Edits to a nanobody against a Planctomycetota carboxypeptidase regulatory-like domain

A loop phenylalanine, surrounded by CDR1 and framework residues of the starting nanobody, was the most distinctive residue of the site. The target was a carboxypeptidase regulatory-like domain-containing protein from a Planctomycetota bacterium, or possibly one domain of it. All structures and binding effects described here were computed, and none was measured experimentally.

Target sequence: MGLTRRLLWRSTPVLLLLTAVGCGAGTSEDLASVAGRVTCGMKPLAGAVVEFQPLERGGSPSSGTTDENGDYELMYSFDAPGAMVGDHVVRIRTARTDFDDQGNEIQLEERVPAEFNARSTLRRTVEPGDNRFDFDLPLPVD

Starting nanobody: QVQLVESGGGLVQAEGSLRLSCLVSGDVSYFDSLGWYRQAPGKQREFVARINIYDKINYADSVRGRFTISKDNSKKTLYLQMGSLQPEDTAVYYCRLLSYSEYWGQGTQVTVSS

A model of the two together, with the target as the first chain:
């Protein structure tokens, strides 16, 4: 016999999931694998954040950070890889907060033009299965 | 929507231990920083410990070696294991998530008696 008064758990997103309630097929049923590479003038763009924001109202974005080879994989949540199936606006940015060896916050410079992030009209459609989207940005990194 | 809820604060004797938890609700695909800050009465809020998305960890010098930050992705929970607590560790401890936006929890009181 647990607690006599149930705490008001916040309305769990489980009831708001687009998928049927039941077996472990919740948010993962609508997710598809997305990976790719970001370059600038054929040169890898490392440390960039790639965000896929669903056009579907209320959809959660997926993000990935590019490695030293410019490669990224999207994550929908802490341990759920992929992105929602459907149309997305894609944003790519290098501005972000990092930390030096002493733990001080460092603001990394934005080196990607606003038409690929803040004012992005870049669109991609995520299909069921494995998706690969590469981006070669037109502005060179000095 | 992302929300942060701390728990695990309380009253503890000097040299004691506490573990704080921060539950991250909502779907979080990215963060620059997920960490702990504290504010003692009459003082500015100060950094305690943080972890980034690559699992790089930083500690404030005042807690290095005594506190351990960790996360459990499956439980969407950030932890702060606090050991060798001293009266100067008394503060409200806040969980912070920094991404495109900044999110803070409500805070949890830690009181260390001598």
């Amino acid at each position: 016999m647990g607690l006599t008064r149930r705490l008001l758990w916040r309305s769990t997103p489980v009831l708001l999931l687009l998928t049927a309630v039941g077996c472990g097929a919740g948010t993962s049923e609508d997710l598809a694998s997305v990976a790719g590479r970001v370059t600038c003038g054929m040169k890898p763009l490392a440390g960039a954040v790639v965000e896929f924001q669903p056009l579907e109202r209320g959809g959660s974005p997926s993000s990935g950070t590019t490695d030293e080879n410019g490669d990224y994989e999207l994550m929908y949540s802490f341990d759920a890889p992929g992105a929602m199936v459907g149309d997305h606006v894609v944003r790519i940015r290098t501005a972000r907060t990092d930390f030096d060896d002493q733990g001080n916050e460092i603001q990394l410079e934005e080196r990607v033009p606003a038409e690929f992030n803040a004012r992005s009209t870049l669109r991609r459609t995520v299909e069921p299965g494995d998706n690969r989207f590469d981006f070669d940005l037109p502005l060179p990194v000095d | 929507q992302v929300q942060l809820v701390e728990s695990g604060g309380g009253l503890v004797q000097a040299e004691g231990s506490l573990r704080l938890s921060c539950l991250v609700s909502g779907d979080v695909s990215y963060f620059d920083s997920l960490g702990w800050y504290r504010q003692a009465p009459g003082k500015q809020r100060e950094f305690v410990a943080r972890i980034n998305i690559y699992d790089k960890i930083n500690y404030a010098d005042s807690v290095r070696g005594r506190f351990t930050i960790s996360k459990d992705n499956s439980k969407k929970t950030l932890y702060l294991q606090m050991g060798s607590l001293q009266p100067e560790d008394t503060a409200v401890y806040y969980c912070r998530l920094l991404s495109y936006s900044e999110y803070w929890g409500q805070g949890t009181q830690v009181t260390v008696s001598s």

Numbering is sequential along each chain and follows no antibody scheme. The binder's CDR1 lay against that phenylalanine, target F78, and the nearby Y76, while CDR2 reached target T65 and F99. Each candidate was compared with the parent sequence, the best design up to that point.

(1) The CDR1 edit D32→N replaced an aspartate that rested on target T97 and hydrogen-bonded to its backbone. It was predicted to weaken binding and was dropped. Asparagine kept the hydrogen bond but lost the packing, and binder K56 traded its bond to the target F99 backbone for a salt bridge with target D101. The negative charge may have mattered, with target R96 nearby.

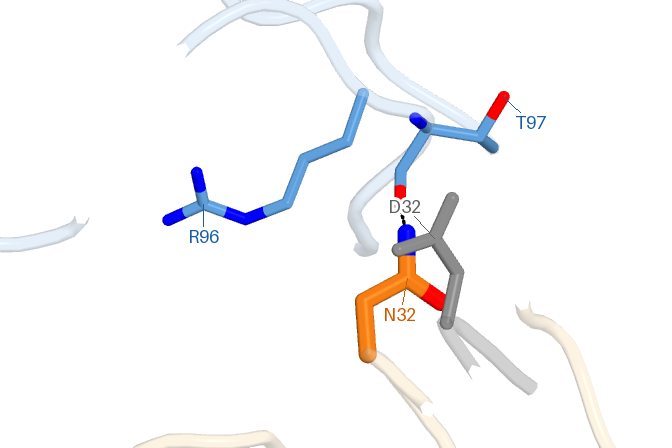
D32→N beside target R96 and T97, with the old side chain in gray, the new one in orange and target residues in blue. Only one of the repeated predictions is pictured each time, with dashes for its possible hydrogen bonds; the text follows the consensus of the predictions, so the two can differ.

(2) In CDR2, Y54→F removed the hydroxyl from a tyrosine that touched target T65. Predicted affinity rose, and the candidate became the parent sequence. Phenylalanine contacted target G47 and R96 as well as T65, suggesting that the less polar ring settled more fully onto this surface. Some contacts elsewhere were lost, including a backbone hydrogen bond between binder V28 and target F78.

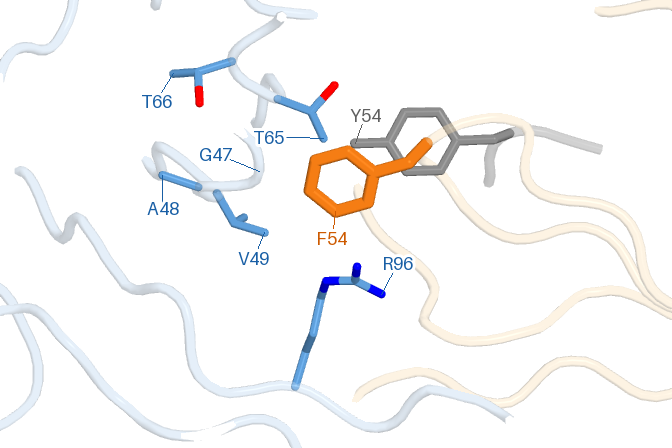
Y54→F with target G47, T65 and R96.

(3) D27→E lengthened an acidic CDR1 side chain lying against target Y76 and S77. Predicted affinity was essentially unchanged, so aspartate stayed. Glutamate kept both contacts and hydrogen-bonded to S77, and the backbone bond from binder V28 to target F78 returned. The added bonds brought no evident benefit.

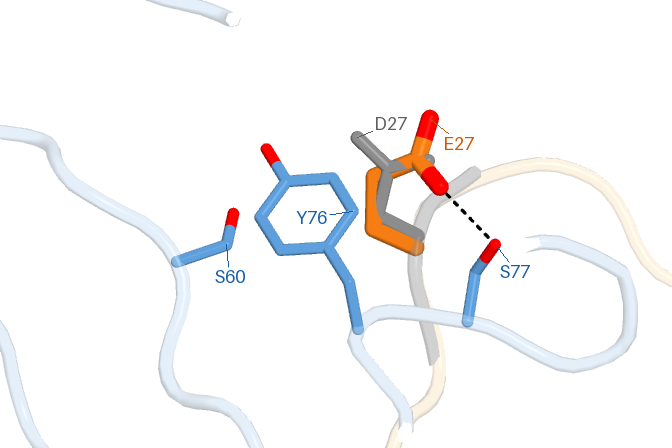
D27→E with target S60, Y76 and S77.

(4) F54→A reduced the binder ring that covered target G47, T65 and R96 to a methyl group. The candidate scored below the parent sequence and was set aside. Alanine made no lasting contact, probably because it was too short to reach.

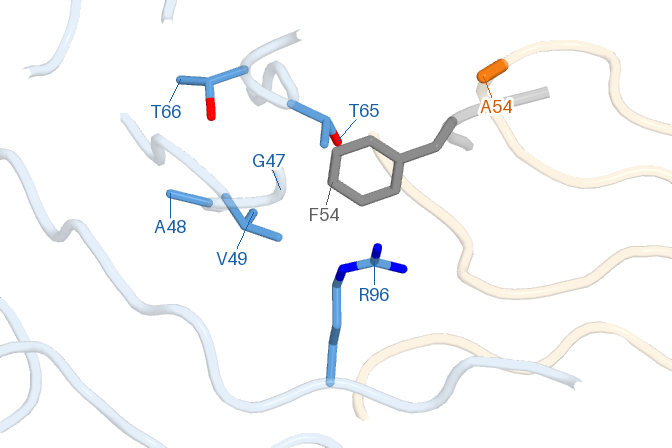
F54→A with target G47, T65 and R96.

(5) D32→L put a hydrophobic side chain in place of the binder aspartate resting on target T97. Predicted affinity fell sharply, and the edit was discarded. The complex could not be modelled reliably, so no contacts were available to explain the loss.

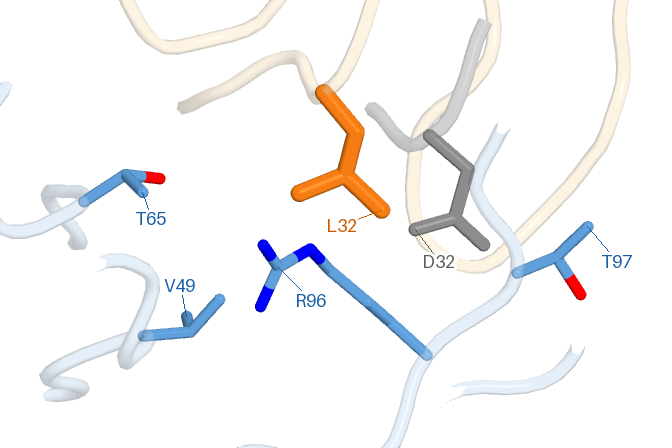
D32→L near target V49, T65, R96 and T97.

(6) D32→Y placed a large aromatic ring at the same binder position, against target T97. This candidate scored far below the parent sequence and was not kept. Its placement on the target was also uncertain. Taken together, the edits here suggested a need for both small size and negative charge.

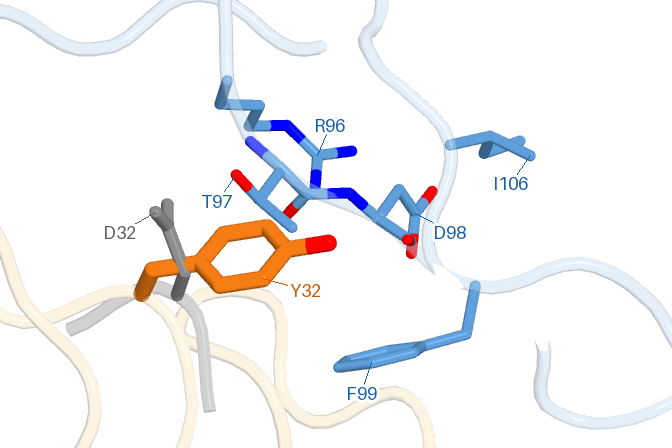
D32→Y, laid onto the parent sequence's pose, with target R96, T97, D98 and F99.

(7) F54→G removed the entire binder side chain that lay on target G47, T65 and R96. It was predicted to weaken binding greatly, and phenylalanine was retained. Glycine had no persistent contact with the target, and added flexibility in CDR2 may explain why it fared worse than alanine.

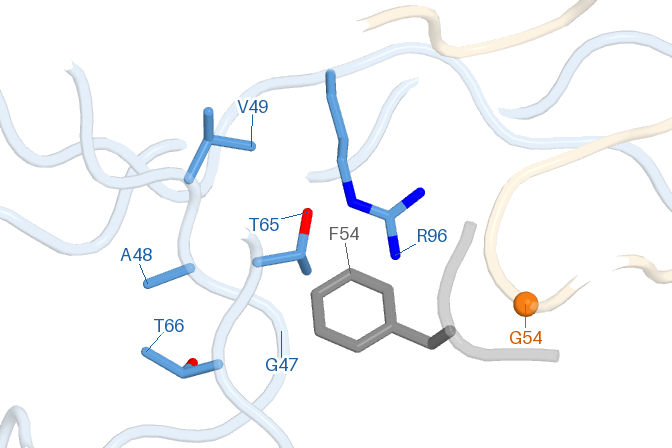
F54→G with target G47, T65 and R96.

(8) F54→V exchanged the same ring, over target G47, T65 and R96, for a short, branched hydrophobic group. Predicted affinity fell, leaving the parent sequence in place. Valine did not engage the patch steadily, which implied that hydrophobicity was not enough without the ring's reach and flat face.

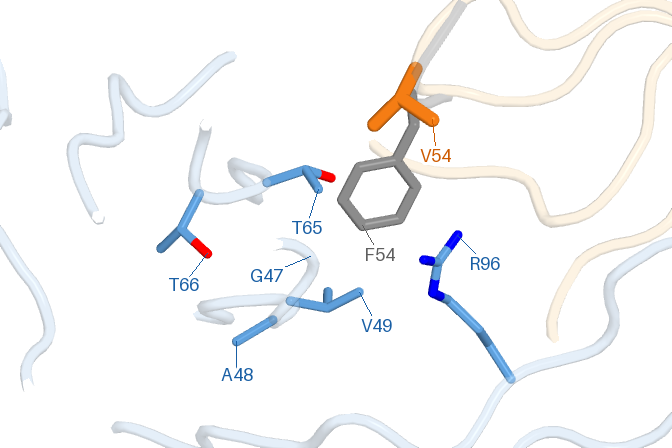
F54→V with target G47, T65 and R96.

(9) In CDR3, Y100→S shortened a tyrosine that, in the parent sequence, hydrogen-bonded to target E51. The edit was predicted to strengthen binding and was carried forward. Serine made no stable target contact, but binder V28 regained its backbone bond with target F78. Removing bulk may have let the nanobody seat better, although that bond had also returned in candidate 3 without benefit and so did not explain the gain alone.

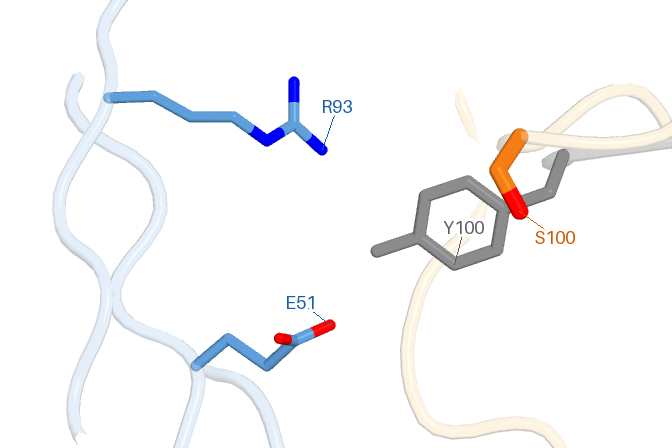
Y100→S with target E51 and R93.

(10) V28→S replaced a CDR1 valine that held target F78 through both packing and a backbone hydrogen bond. Predicted affinity fell steeply, and valine stayed. Serine lost hold of F78, binder D27 lost target Y76 and S77, and binder S29 lost its bond to the target P61 backbone. The hydrophobic valine probably anchored this stretch of the loop.

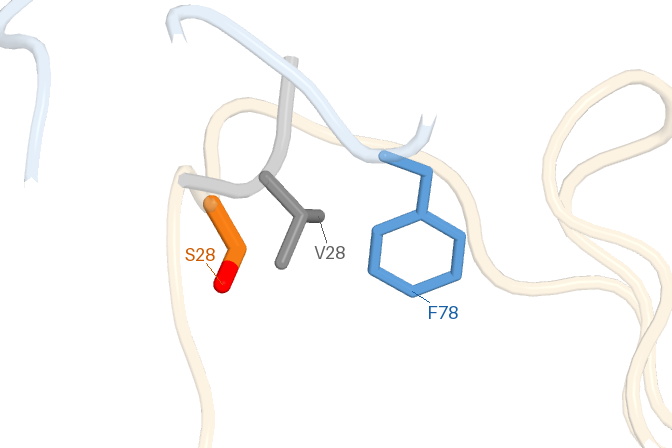
V28→S beside target F78.

(11) F54→D introduced a negative charge where the binder ring met target G47, T65 and R96. The candidate scored below the parent sequence and was dropped. Aspartate formed no steady contact, even with the positive R96, and binder N52 and K56 lost hydrogen bonds to target D98 and F99, respectively. The patch appeared to reward ring packing over charge pairing.

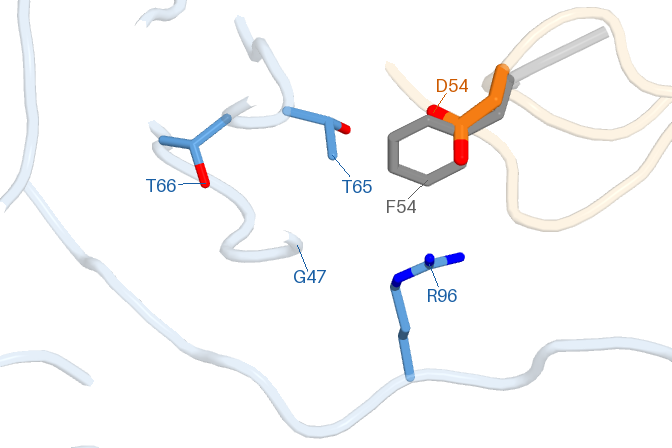
F54→D with target G47, T65 and R96.

(12) N52→W enlarged a CDR2 residue that hydrogen-bonded to target D98 and leaned on target F99. It was predicted to weaken binding substantially and was rejected. Tryptophan only grazed those residues, the nanobody shifted, and CDR1 lost contacts with target P61, Y76 and S77. The indole was probably too bulky for the space.

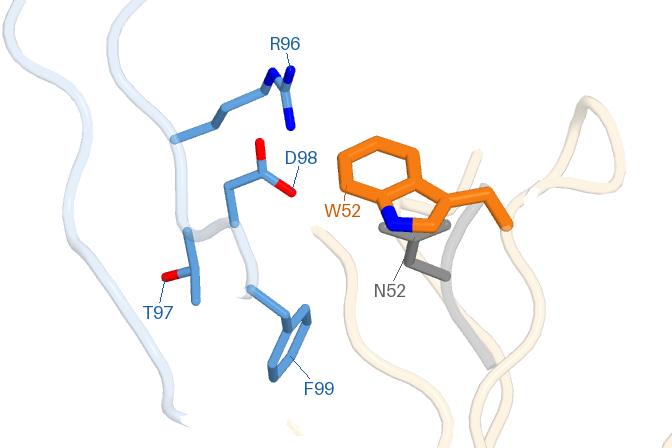
N52→W with target R96, T97, D98 and F99.

(13) I53→D placed an acid at a hydrophobic CDR2 position in contact with target T65. Predicted affinity fell, so isoleucine remained. Aspartate scarcely reached T65, and binder N52 lost its bond to target D98. New contacts, including a salt bridge from binder D32 to target R96, apparently did not make up for the lost packing.

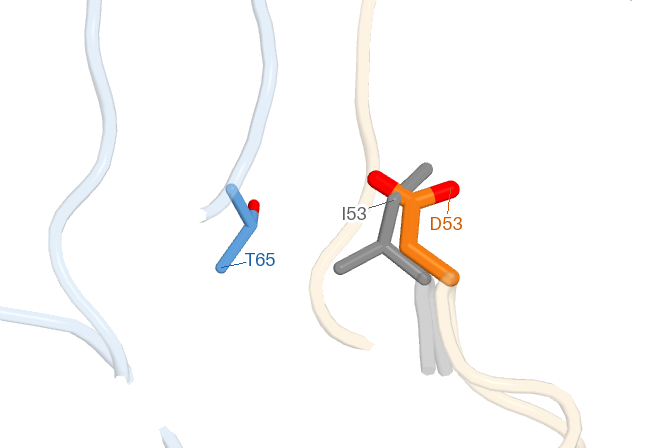
I53→D beside target T65.

(14) R50→K changed a CDR2 arginine that lay on target F99, hydrogen-bonded to the target G103 backbone and formed a salt bridge with target E105. The candidate scored above the parent sequence and replaced it. Lysine gave up the salt bridge, kept the other interactions and added packing against G103. Its slimmer tip may have fitted more closely.

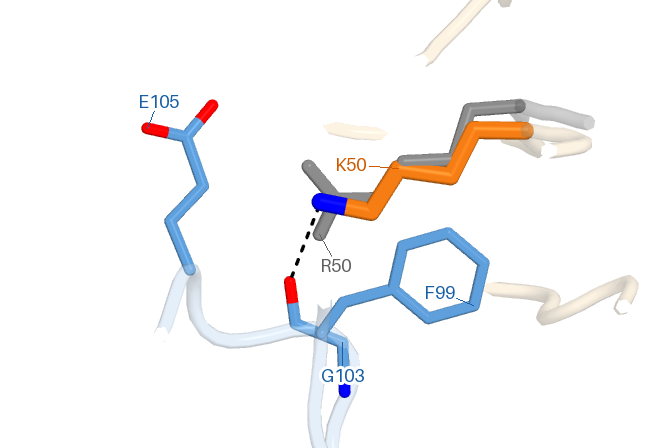
R50→K with target F99, G103 and E105.

(15) In CDR3, L98→N substituted a polar amide for a leucine that sat against target T97. Predicted affinity fell markedly, and the edit was not kept. Asparagine made only marginal contact, suggesting that nonpolar packing on this threonine was important.

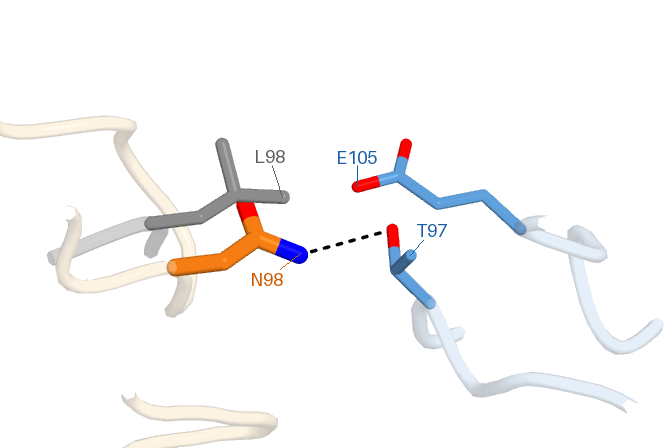
L98→N with target T97 and E105.

The best design overall was candidate 14, which combined Y54→F, Y100→S and R50→K. It scored far above the starting nanobody, and its interface was predicted with confidence.

Final sequence: QVQLVESGGGLVQAEGSLRLSCLVSGDVSYFDSLGWYRQAPGKQREFVAKINIFDKINYADSVRGRFTISKDNSKKTLYLQMGSLQPEDTAVYYCRLLSSSEYWGQGTQVTVSS

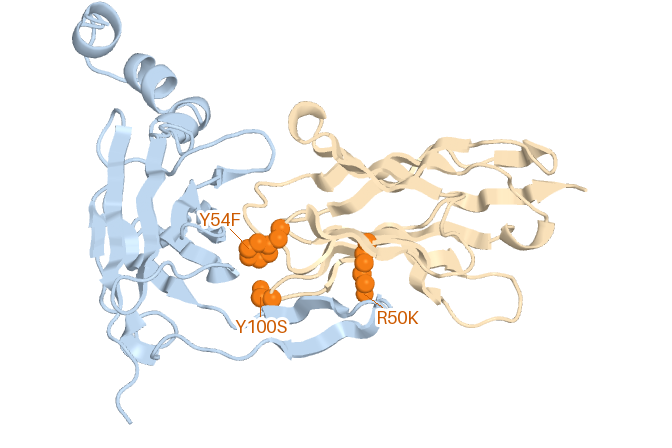
The final complex, with the target in pale blue, the binder in pale orange and side chains that differ from the start as orange spheres.

The predictions favored a binder with well-fitted nonpolar contacts: valine at position 28 against target F78, isoleucine at 53 against target T65, phenylalanine at 54 across target G47, T65 and R96, and leucine at 98 against target T97. Among polar binder positions, they favored aspartate at 32, compact asparagine at 52, lysine over arginine at 50 and serine over tyrosine at 100, while either acid served at 27. They disfavored a neutral or bulky residue at 32, a large ring at 52, loss of the ring at 54, and polar replacements at 28, 53 and 98.